# Fitting a nanobody to a bacterial ATP-binding protein

The surface this nanobody covers on its target, a bacterial ATP-binding protein, is a patchwork of loops, helices and a little strand. Every binding outcome here, like every structure, is computed rather than measured.

Target: MPEIKSTAKIEHLQRLIEFVAGHAEKAGFNVKRINEIELAAEEALVNIFKYAYPGIDGDVVLDCRSENEVGFILEISDNGAPFNILEVPDPDVTAAISDREIGGLGVFFIKKMADEARYRRKGNYNILTLIFRKE

Starting nanobody: QVQLVESGGGLVQAGGSLRLSCAASGFTFSKFILHWYRQAPGKEREWVAAIFGRTGETHYADSVKGRFTISRDNAKNTVYLQMNSLKPEDTAVYYCNVIAPGRGGRLKIYWGQGTQVTVSA

Backbone model:
């Protein structure tokens, strides 16, 4: 299973996203789906950097693989404070678009782009699993 | 305006207990993730306990498992940290925070001012 480890810092974000996108491309995902995977991964990583490690140095590990009939599987692990992006309430979708257009969709993006999303805390690790089907 | 106020700190002998409170004002926090952190003199800030808003799931640092309990009273908009079997190494300023949407909907961390806990031998 391909993996990449990095310090949990914004300056490494592009390299981490390129790793994920490269493996999704090798797995035969089209450009639109790869873009969606990239956006979800970016949002997940930015939130981990900020909220699992608030003012604290730490690491992140990305594992990705493709399985027939399941899709592209991205697993993001960190040893920060417990932070589950899926615990964030959905934005009020009946609110005016202007009220949420700048930042209201960031966390919501993961839930819309991934076909499945799961979180678990194992020991001292947060483990976020995102699954993307080719369609 | 969102504000978090910790209370309940103090001086206690080893083996004793304290209950810290983190009272929130400005909006209802029952849906959000809340953490307790602590910082001992000369050391980096350390995560202690967490409670998730939707599920109520709780998590603890290994150093406090079995001794500390985090809980929430939604009617009082308050989160508690029950600290039992206290040790001198638990001496620190204890901070709560909440992770909630800020203006514009992006997540933000709101911190309290801290409350001192001192555990004497």
């Amino acid at each position: 299973m391909p993996e990449i480890k990095s310090t949990a810092k914004i300056e490494h974000l592009q390299r981490l996203i390129e790793f994920v996108a490269g493996h999704a491309e090798k797995a035969g995902f089209n450009v639109k789906r790869i873009n969606e995977i990239e956006l979800a991964a970016e949002e997940a990583l930015v939130n981990i950097f900020k909220y699992a490690y608030p003012g604290i140095d730490g690491d992140v590990v990305l594992d990705c693989r493709s399985e027939n009939e399941v899709g592209f599987i991205l697993e993001i692990s960190d040893n920060g404070a417990p932070f589950n992006i899926l615990e964030v309430p959905d934005p009020d979708v009946t609110a005016a678009i202007s009220d949420r257009e700048i930042g209201g969709l960031g966390v919501f993006f993961i839930k819309k782009m991934a076909d499945e999303a799961r979180y678990r805390r194992k020991g001292n690790y947060n483990i976020l699993t995102l699954i993307f089907r080719k369609e | 305006q969102v504000q978090l106020v910790e209370s309940g700190g103090g001086l206690v002998q080893a083996g004793g207990s304290l209950r810290l409170s983190c009272a929130a004002s400005g909006f209802t926090f029952s849906k959000f993730i809340l953490h307790w952190y602590r910082q001992a003199p000369g050391k980096e800030r350390e995560w202690v306990a967490a409670i998730f808003g939707r599920t109520g799931e709780t998590h603890y640092a290994d150093s406090v498992k079995g001794r500390f309990t985090i809980s929430r009273d939604n009617a009082k908009n308050t989160v508690y940290l029950q600290m039992n079997s206290l040790k001198p190494e638990d001496t620190a300023v204890y901070y709560c925070n909440v992770i909630a949407p800020g203006r514009g909907g992006r997540l933000k961390i709101y911190w309290g001012q801290g409350t001192q806990v001192t555990v004497s031998a």

Numbering is sequential along each chain, not by an antibody scheme. Swaps are in the binder, and each variant is compared with the parent sequence, the best design so far.

## 1. H59Y and I99L

Will the target be bound less tightly after H59Y and I99L, given that His59 rests on target Pro82 and Arg121, and Ile99 on target Tyr51 and Phe83?

Yes, far less tightly, by prediction. No reliable pose emerges, and neither swap can be blamed alone.

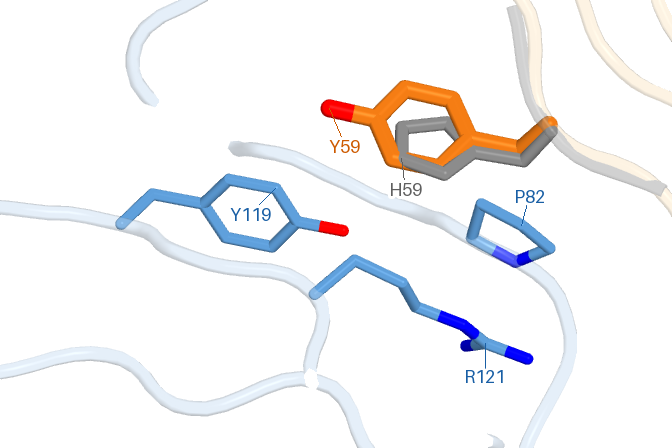
H59Y on the parent's pose, with the old side chain gray, the new orange, and target Pro82, Tyr119 and Arg121 blue. Dashes in these pictures mark polar contacts in a single prediction; some don't hold up in repeat predictions, and the text doesn't count them.

## 2. I33F and L107G

Ile33 touches target Phe83 and Glu87, while Leu107 lies against target Tyr51, Phe83 and Val88. Should I expect I33F with L107G to boost binding?

No, expect a steep decline. The binder's placement becomes uncertain; phenylalanine may crowd one spot while glycine empties another.

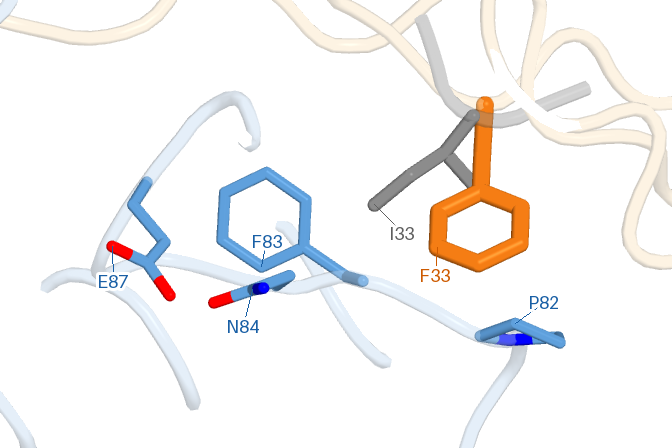
I33F beside target Phe83 and Glu87.

## 3. I99R

Ile99, in CDR3, meets the rings of target Tyr51 and Phe83. What is the call on I99R: keep, cut, or indifferent?

Cut; predicted binding worsens greatly. There is no trustworthy pose, but a long, charged side chain probably suits this aromatic patch poorly.

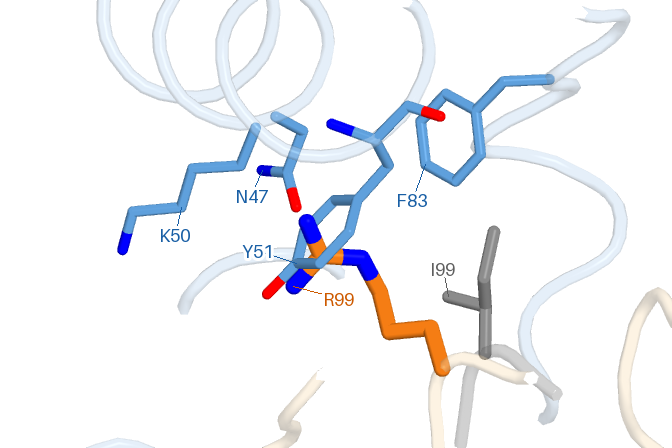
I99R on the parent's pose, near target Lys50, Tyr51 and Phe83.

## 4. A50W and F52R

In CDR2, Ala50 and Phe52 share target Pro82, and Phe52 also reaches target Asn84, Glu87 and Tyr119. Will A50W with F52R loosen binding?

Yes, modelled binding is much looser, with no dependable pose. Tryptophan may be too large, or the Phe52 ring may be missed.

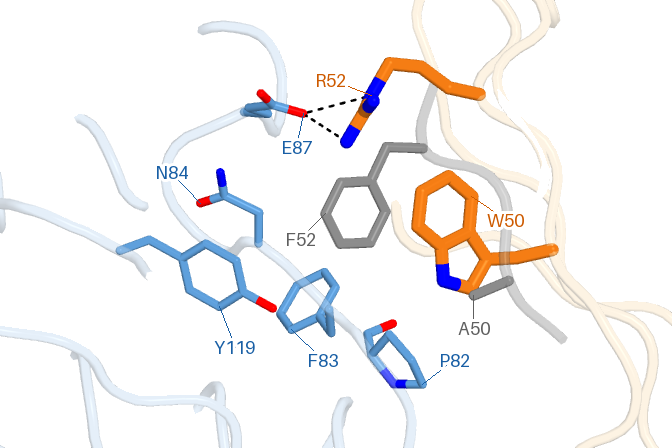
A50W and F52R near target Pro82, Glu87 and Tyr119.

## 5. I99F and R106K

Should I expect a boost from I99F and R106K, where Ile99 contacts target Tyr51 and Phe83, and Arg106 grazes target Gly103?

No, expect a large drop. Without a credible pose, crowding by the new ring is only a guess.

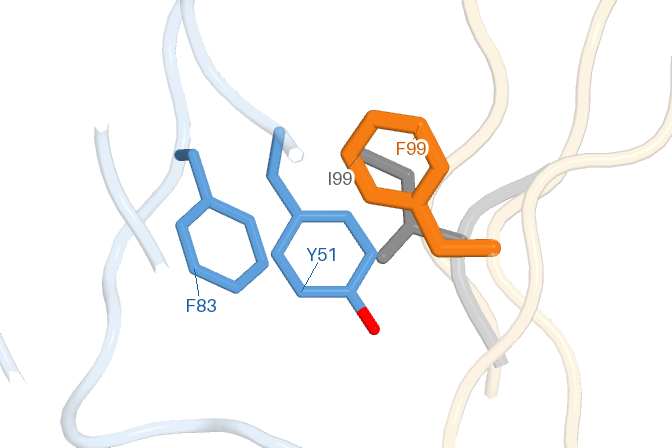
I99F beside target Tyr51 and Phe83.

## 6. G53H and G104V

The Gly53 backbone hydrogen-bonds to target Glu87, and binder Gly104 brushes the target's own Gly104. Are G53H and G104V a keep, a cut, or neither?

Cut; computed binding worsens. His53 loses the bond and binder Thr55 stops packing against Glu87, while Val104 stays peripheral. The CDR2 turn may need glycine's flexibility.

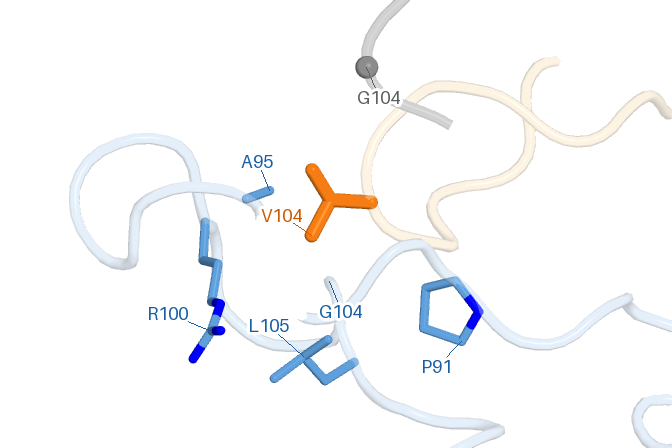
G104V near target Arg100, Gly104 and Leu105, with the old binder laid onto the new pose.

## 7. F52S and G104Q

Phe52 covers target Pro82, Asn84, Glu87 and Tyr119, whereas binder Gly104 only skims target Gly104. Will the target be held less tightly after F52S and G104Q?

Yes, a weaker hold is predicted. Ser52 has no lasting contact, Gln104 grazes target Asp99, and binder Ile33 and Gly53 lose contacts. The ring may have braced its neighbours.

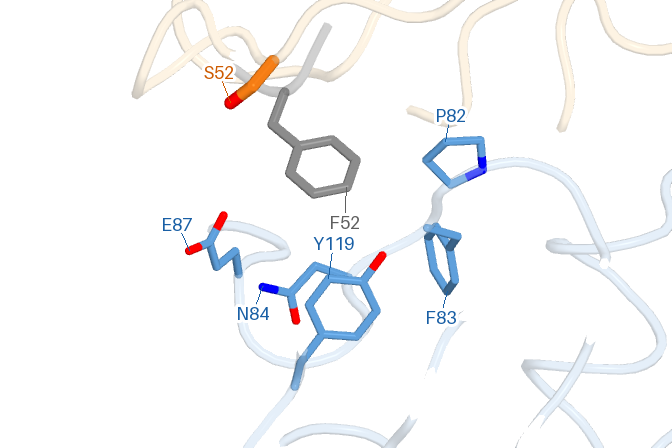
F52S facing target Pro82, Asn84, Glu87 and Tyr119.

## 8. F52Y and R54N

Phe52 and Arg54 both lean on target Glu87, and Arg54 hydrogen-bonds to it and to the target's Leu86 backbone. Should F52Y with R54N boost binding?

No, expect a decline. Tyr52 hydrogen-bonds to target Tyr119 but leaves Asn84 and Glu87, and Asn54 scarcely reaches Glu87. The new bond apparently fails to cover the losses.

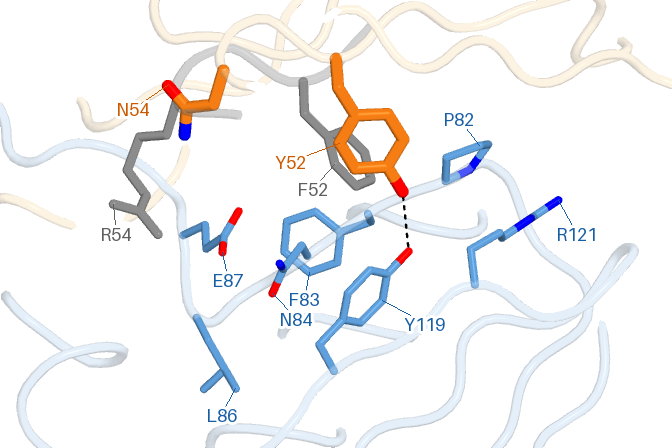
F52Y and R54N near target Leu86, Glu87 and Tyr119.

## 9. R106P

Arg106 makes only glancing contact with target Gly103. Is R106P one to keep, cut, or shrug at?

Cut; predicted binding is far worse, and the pose is unresolved. So faint a contact hardly explains this, but proline may distort the CDR3 backbone.

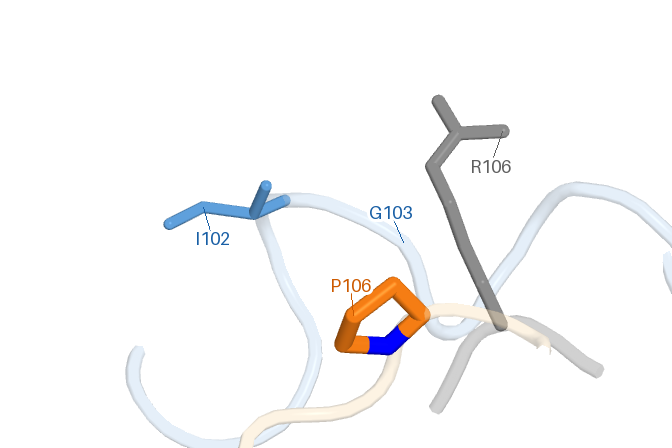
R106P on the parent's pose, beside target Ile102 and Gly103.

## 10. G104I

Will the target be bound less tightly after G104I, which replaces a glycine that just brushes target Gly104?

No, more tightly, by prediction, and this variant becomes the parent sequence. Ile104 only skims target Glu101, Ile102 and Gly103, so the contacts leave the gain unexplained.

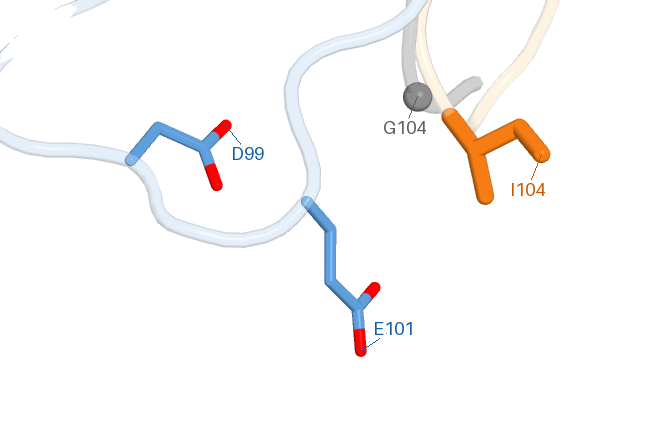
G104I near target Asp99 and Glu101.

## 11. G105D

Binder Gly105 shares a backbone-to-backbone hydrogen bond with target Gly104. Should I expect G105D to strengthen binding?

No, expect a sharp fall. No convincing pose appears; such a close backbone approach may leave no room for aspartate.

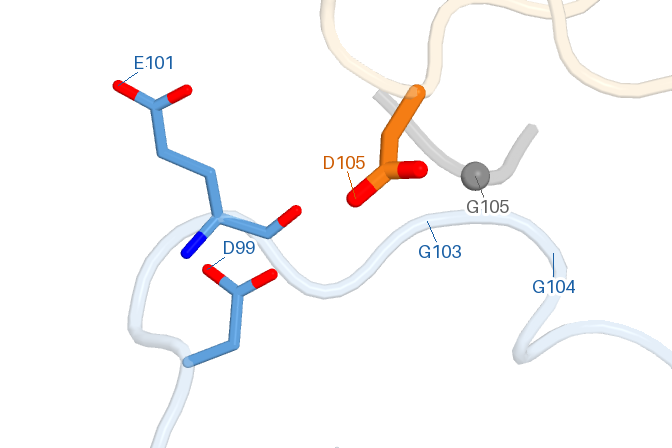
G105D on the parent's pose, near target Asp99, Glu101 and Gly104.

## 12. I33E

Ile33 sits against target Phe83 and Glu87. What is the verdict on I33E: keep, cut, or indifferent?

Cut; modelled binding worsens. Glu33 retains Phe83 and hydrogen-bonds to the target's Asn84 backbone, but loses Glu87, plausibly because like charges repel.

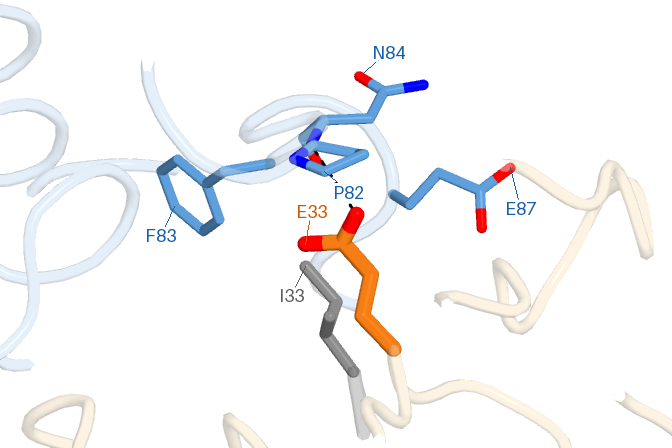
I33E beside target Phe83, Asn84 and Glu87.

## 13. F52I and G105D

Phe52 spans target Pro82, Asn84, Glu87 and Tyr119, and Gly105 bonds to the target's Gly104 backbone. Will F52I with G105D weaken binding?

Yes, predicted binding is far weaker, with no settled pose. G105D alone fares similarly, so the effect of Ile52 is unclear.

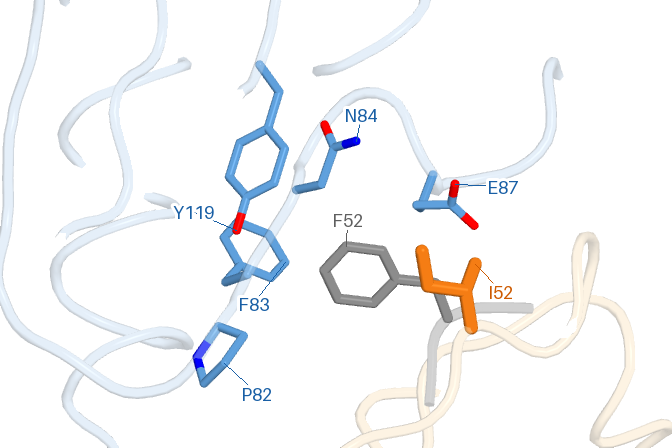
F52I on the parent's pose, facing target Pro82, Glu87 and Tyr119.

## 14. P101N and I109M

Pro101 has no stable target contact, and Ile109 rests on target Tyr51 and Pro54. Should I expect a boost from P101N with I109M?

Yes, a boost is predicted, and both join the parent sequence. Asn101 hydrogen-bonds to the target's Pro89 backbone, Met109 keeps the same partners, and binder Leu107 gains packing against target Phe83 and Val107. These gains may outweigh binder Gly53's lost bond to target Glu87, though neither swap is tested alone.

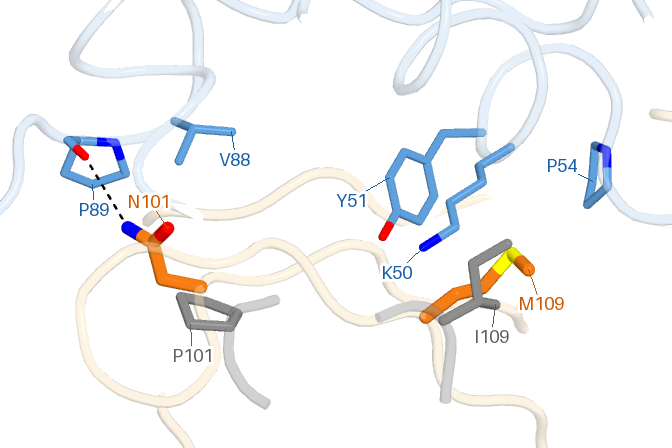
P101N and I109M with target Tyr51, Pro54 and Pro89.

## 15. I33E and L107F

Ile33 contacts target Phe83 and Glu87, while Leu107 nestles among target Tyr51, Phe83, Val88 and Val107. Is I33E with L107F a keep, a cut, or neither?

Cut; computed binding worsens greatly. Phe107 reaches target Asn47 and Ile85, but the pose shifts, Glu33 holds only the target's Asn84 backbone, and binder Phe52 loses Asn84 and Glu87. I33E, unfavorable alone, probably contributes.

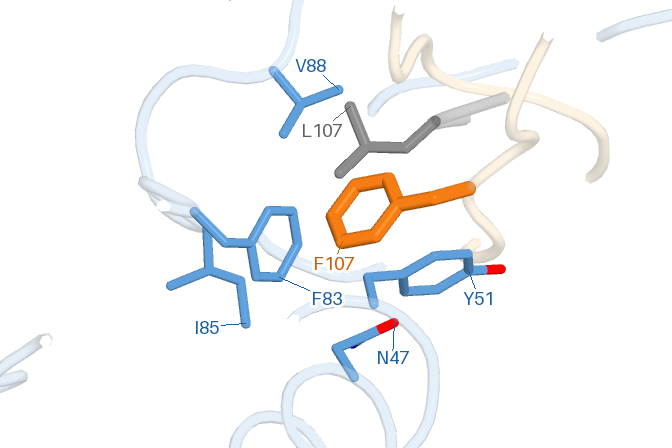
L107F among target Asn47, Tyr51, Phe83 and Ile85, with the old binder laid onto the new pose.

## 16. F52R and T55N

Phe52 lies across target Pro82, Asn84, Glu87 and Tyr119, and Thr55 hydrogen-bonds to that glutamate. Will the target be bound less tightly after F52R and T55N?

Yes, far less tightly in the prediction. Arg52 forms a salt bridge with Glu87 but gives up the ring's packing, and Asn55 disengages. Charge pairing seems a poor substitute for that broad contact.

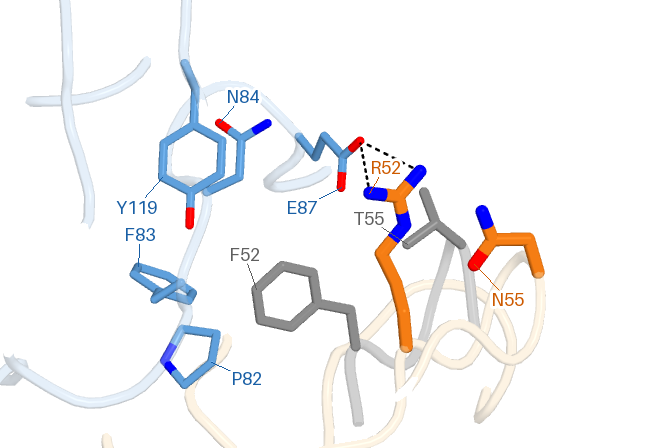
F52R and T55N near target Pro82, Glu87 and Tyr119.

## 17. F32L and L107F

Phe32 now only grazes target Pro89, and Leu107 touches target Tyr51, Phe83, Val88 and Val107. Should F32L with L107F boost binding?

Yes, expect a boost; both enter the parent sequence. Leu32 makes no lasting contact, while Phe107 keeps leucine's partners and adds target Ile85. The larger ring probably fills this hydrophobic hollow better with Ile33 present, although F32L may share the credit.

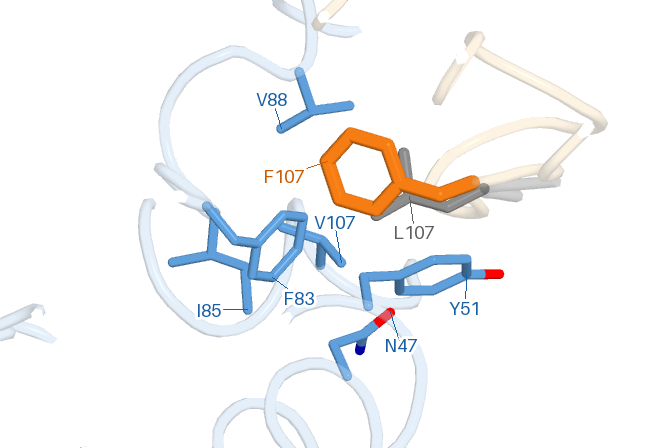
L107F among target Tyr51, Phe83, Ile85, Val88 and Val107.

## 18. K31P and I104G

In this parent sequence, Lys31 has no regular partner and Ile104 leans on target Phe108. What is the call on K31P with I104G: keep, cut, or indifferent?

Keep; predicted binding improves. Pro31 has no firm contact, the restored Gly104 only brushes the target, and binder Phe107 gains target Asn47. The contacts explain little, though proline may stiffen CDR1.

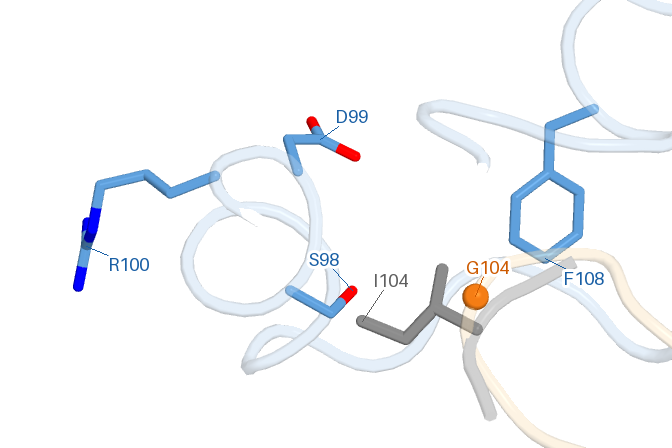
I104G near target Asp99, Arg100 and Phe108.

## What does this target want from a binder?

Variant 18 is the best overall, predicted to bind far better than the start, with a confidently modelled interface. It carries K31P, F32L, P101N, L107F and I109M.

Final nanobody: QVQLVESGGGLVQAGGSLRLSCAASGFTFSPLILHWYRQAPGKEREWVAAIFGRTGETHYADSVKGRFTISRDNAKNTVYLQMNSLKPEDTAVYYCNVIANGRGGRFKMYWGQGTQVTVSA

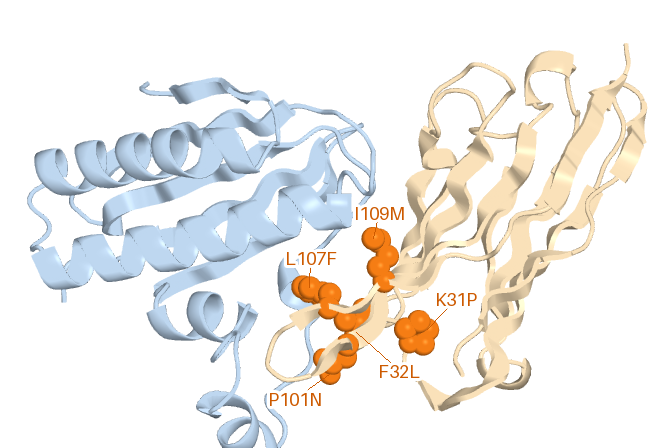
The final complex, with the target pale blue, the binder pale orange, and side chains that differ from the start as orange spheres.

The predictions favor hydrophobic CDR3 side chains around target Tyr51: isoleucine at binder position 99, methionine at 109, and phenylalanine at 107, which also reaches target Phe83, Ile85 and Val88. They also favor nonpolar Ile33 against target Phe83, and the Phe52 ring across target Pro82 and Tyr119.

Binder Trp47, Ala50 and His59 surround target Pro82 while binder His35 hydrogen-bonds to its backbone, and framework Tyr37 and Trp111 cover target Pro54.

Single swaps argue against glutamate at binder position 33, arginine at 99, aspartate at 105 and proline at 106. Paired swaps caution, less directly, against bulk at 50 or 53 and against replacing Phe52. At positions 33 and 52, variants that trade existing packing for a hydrogen bond or salt bridge are consistently predicted to bind worse.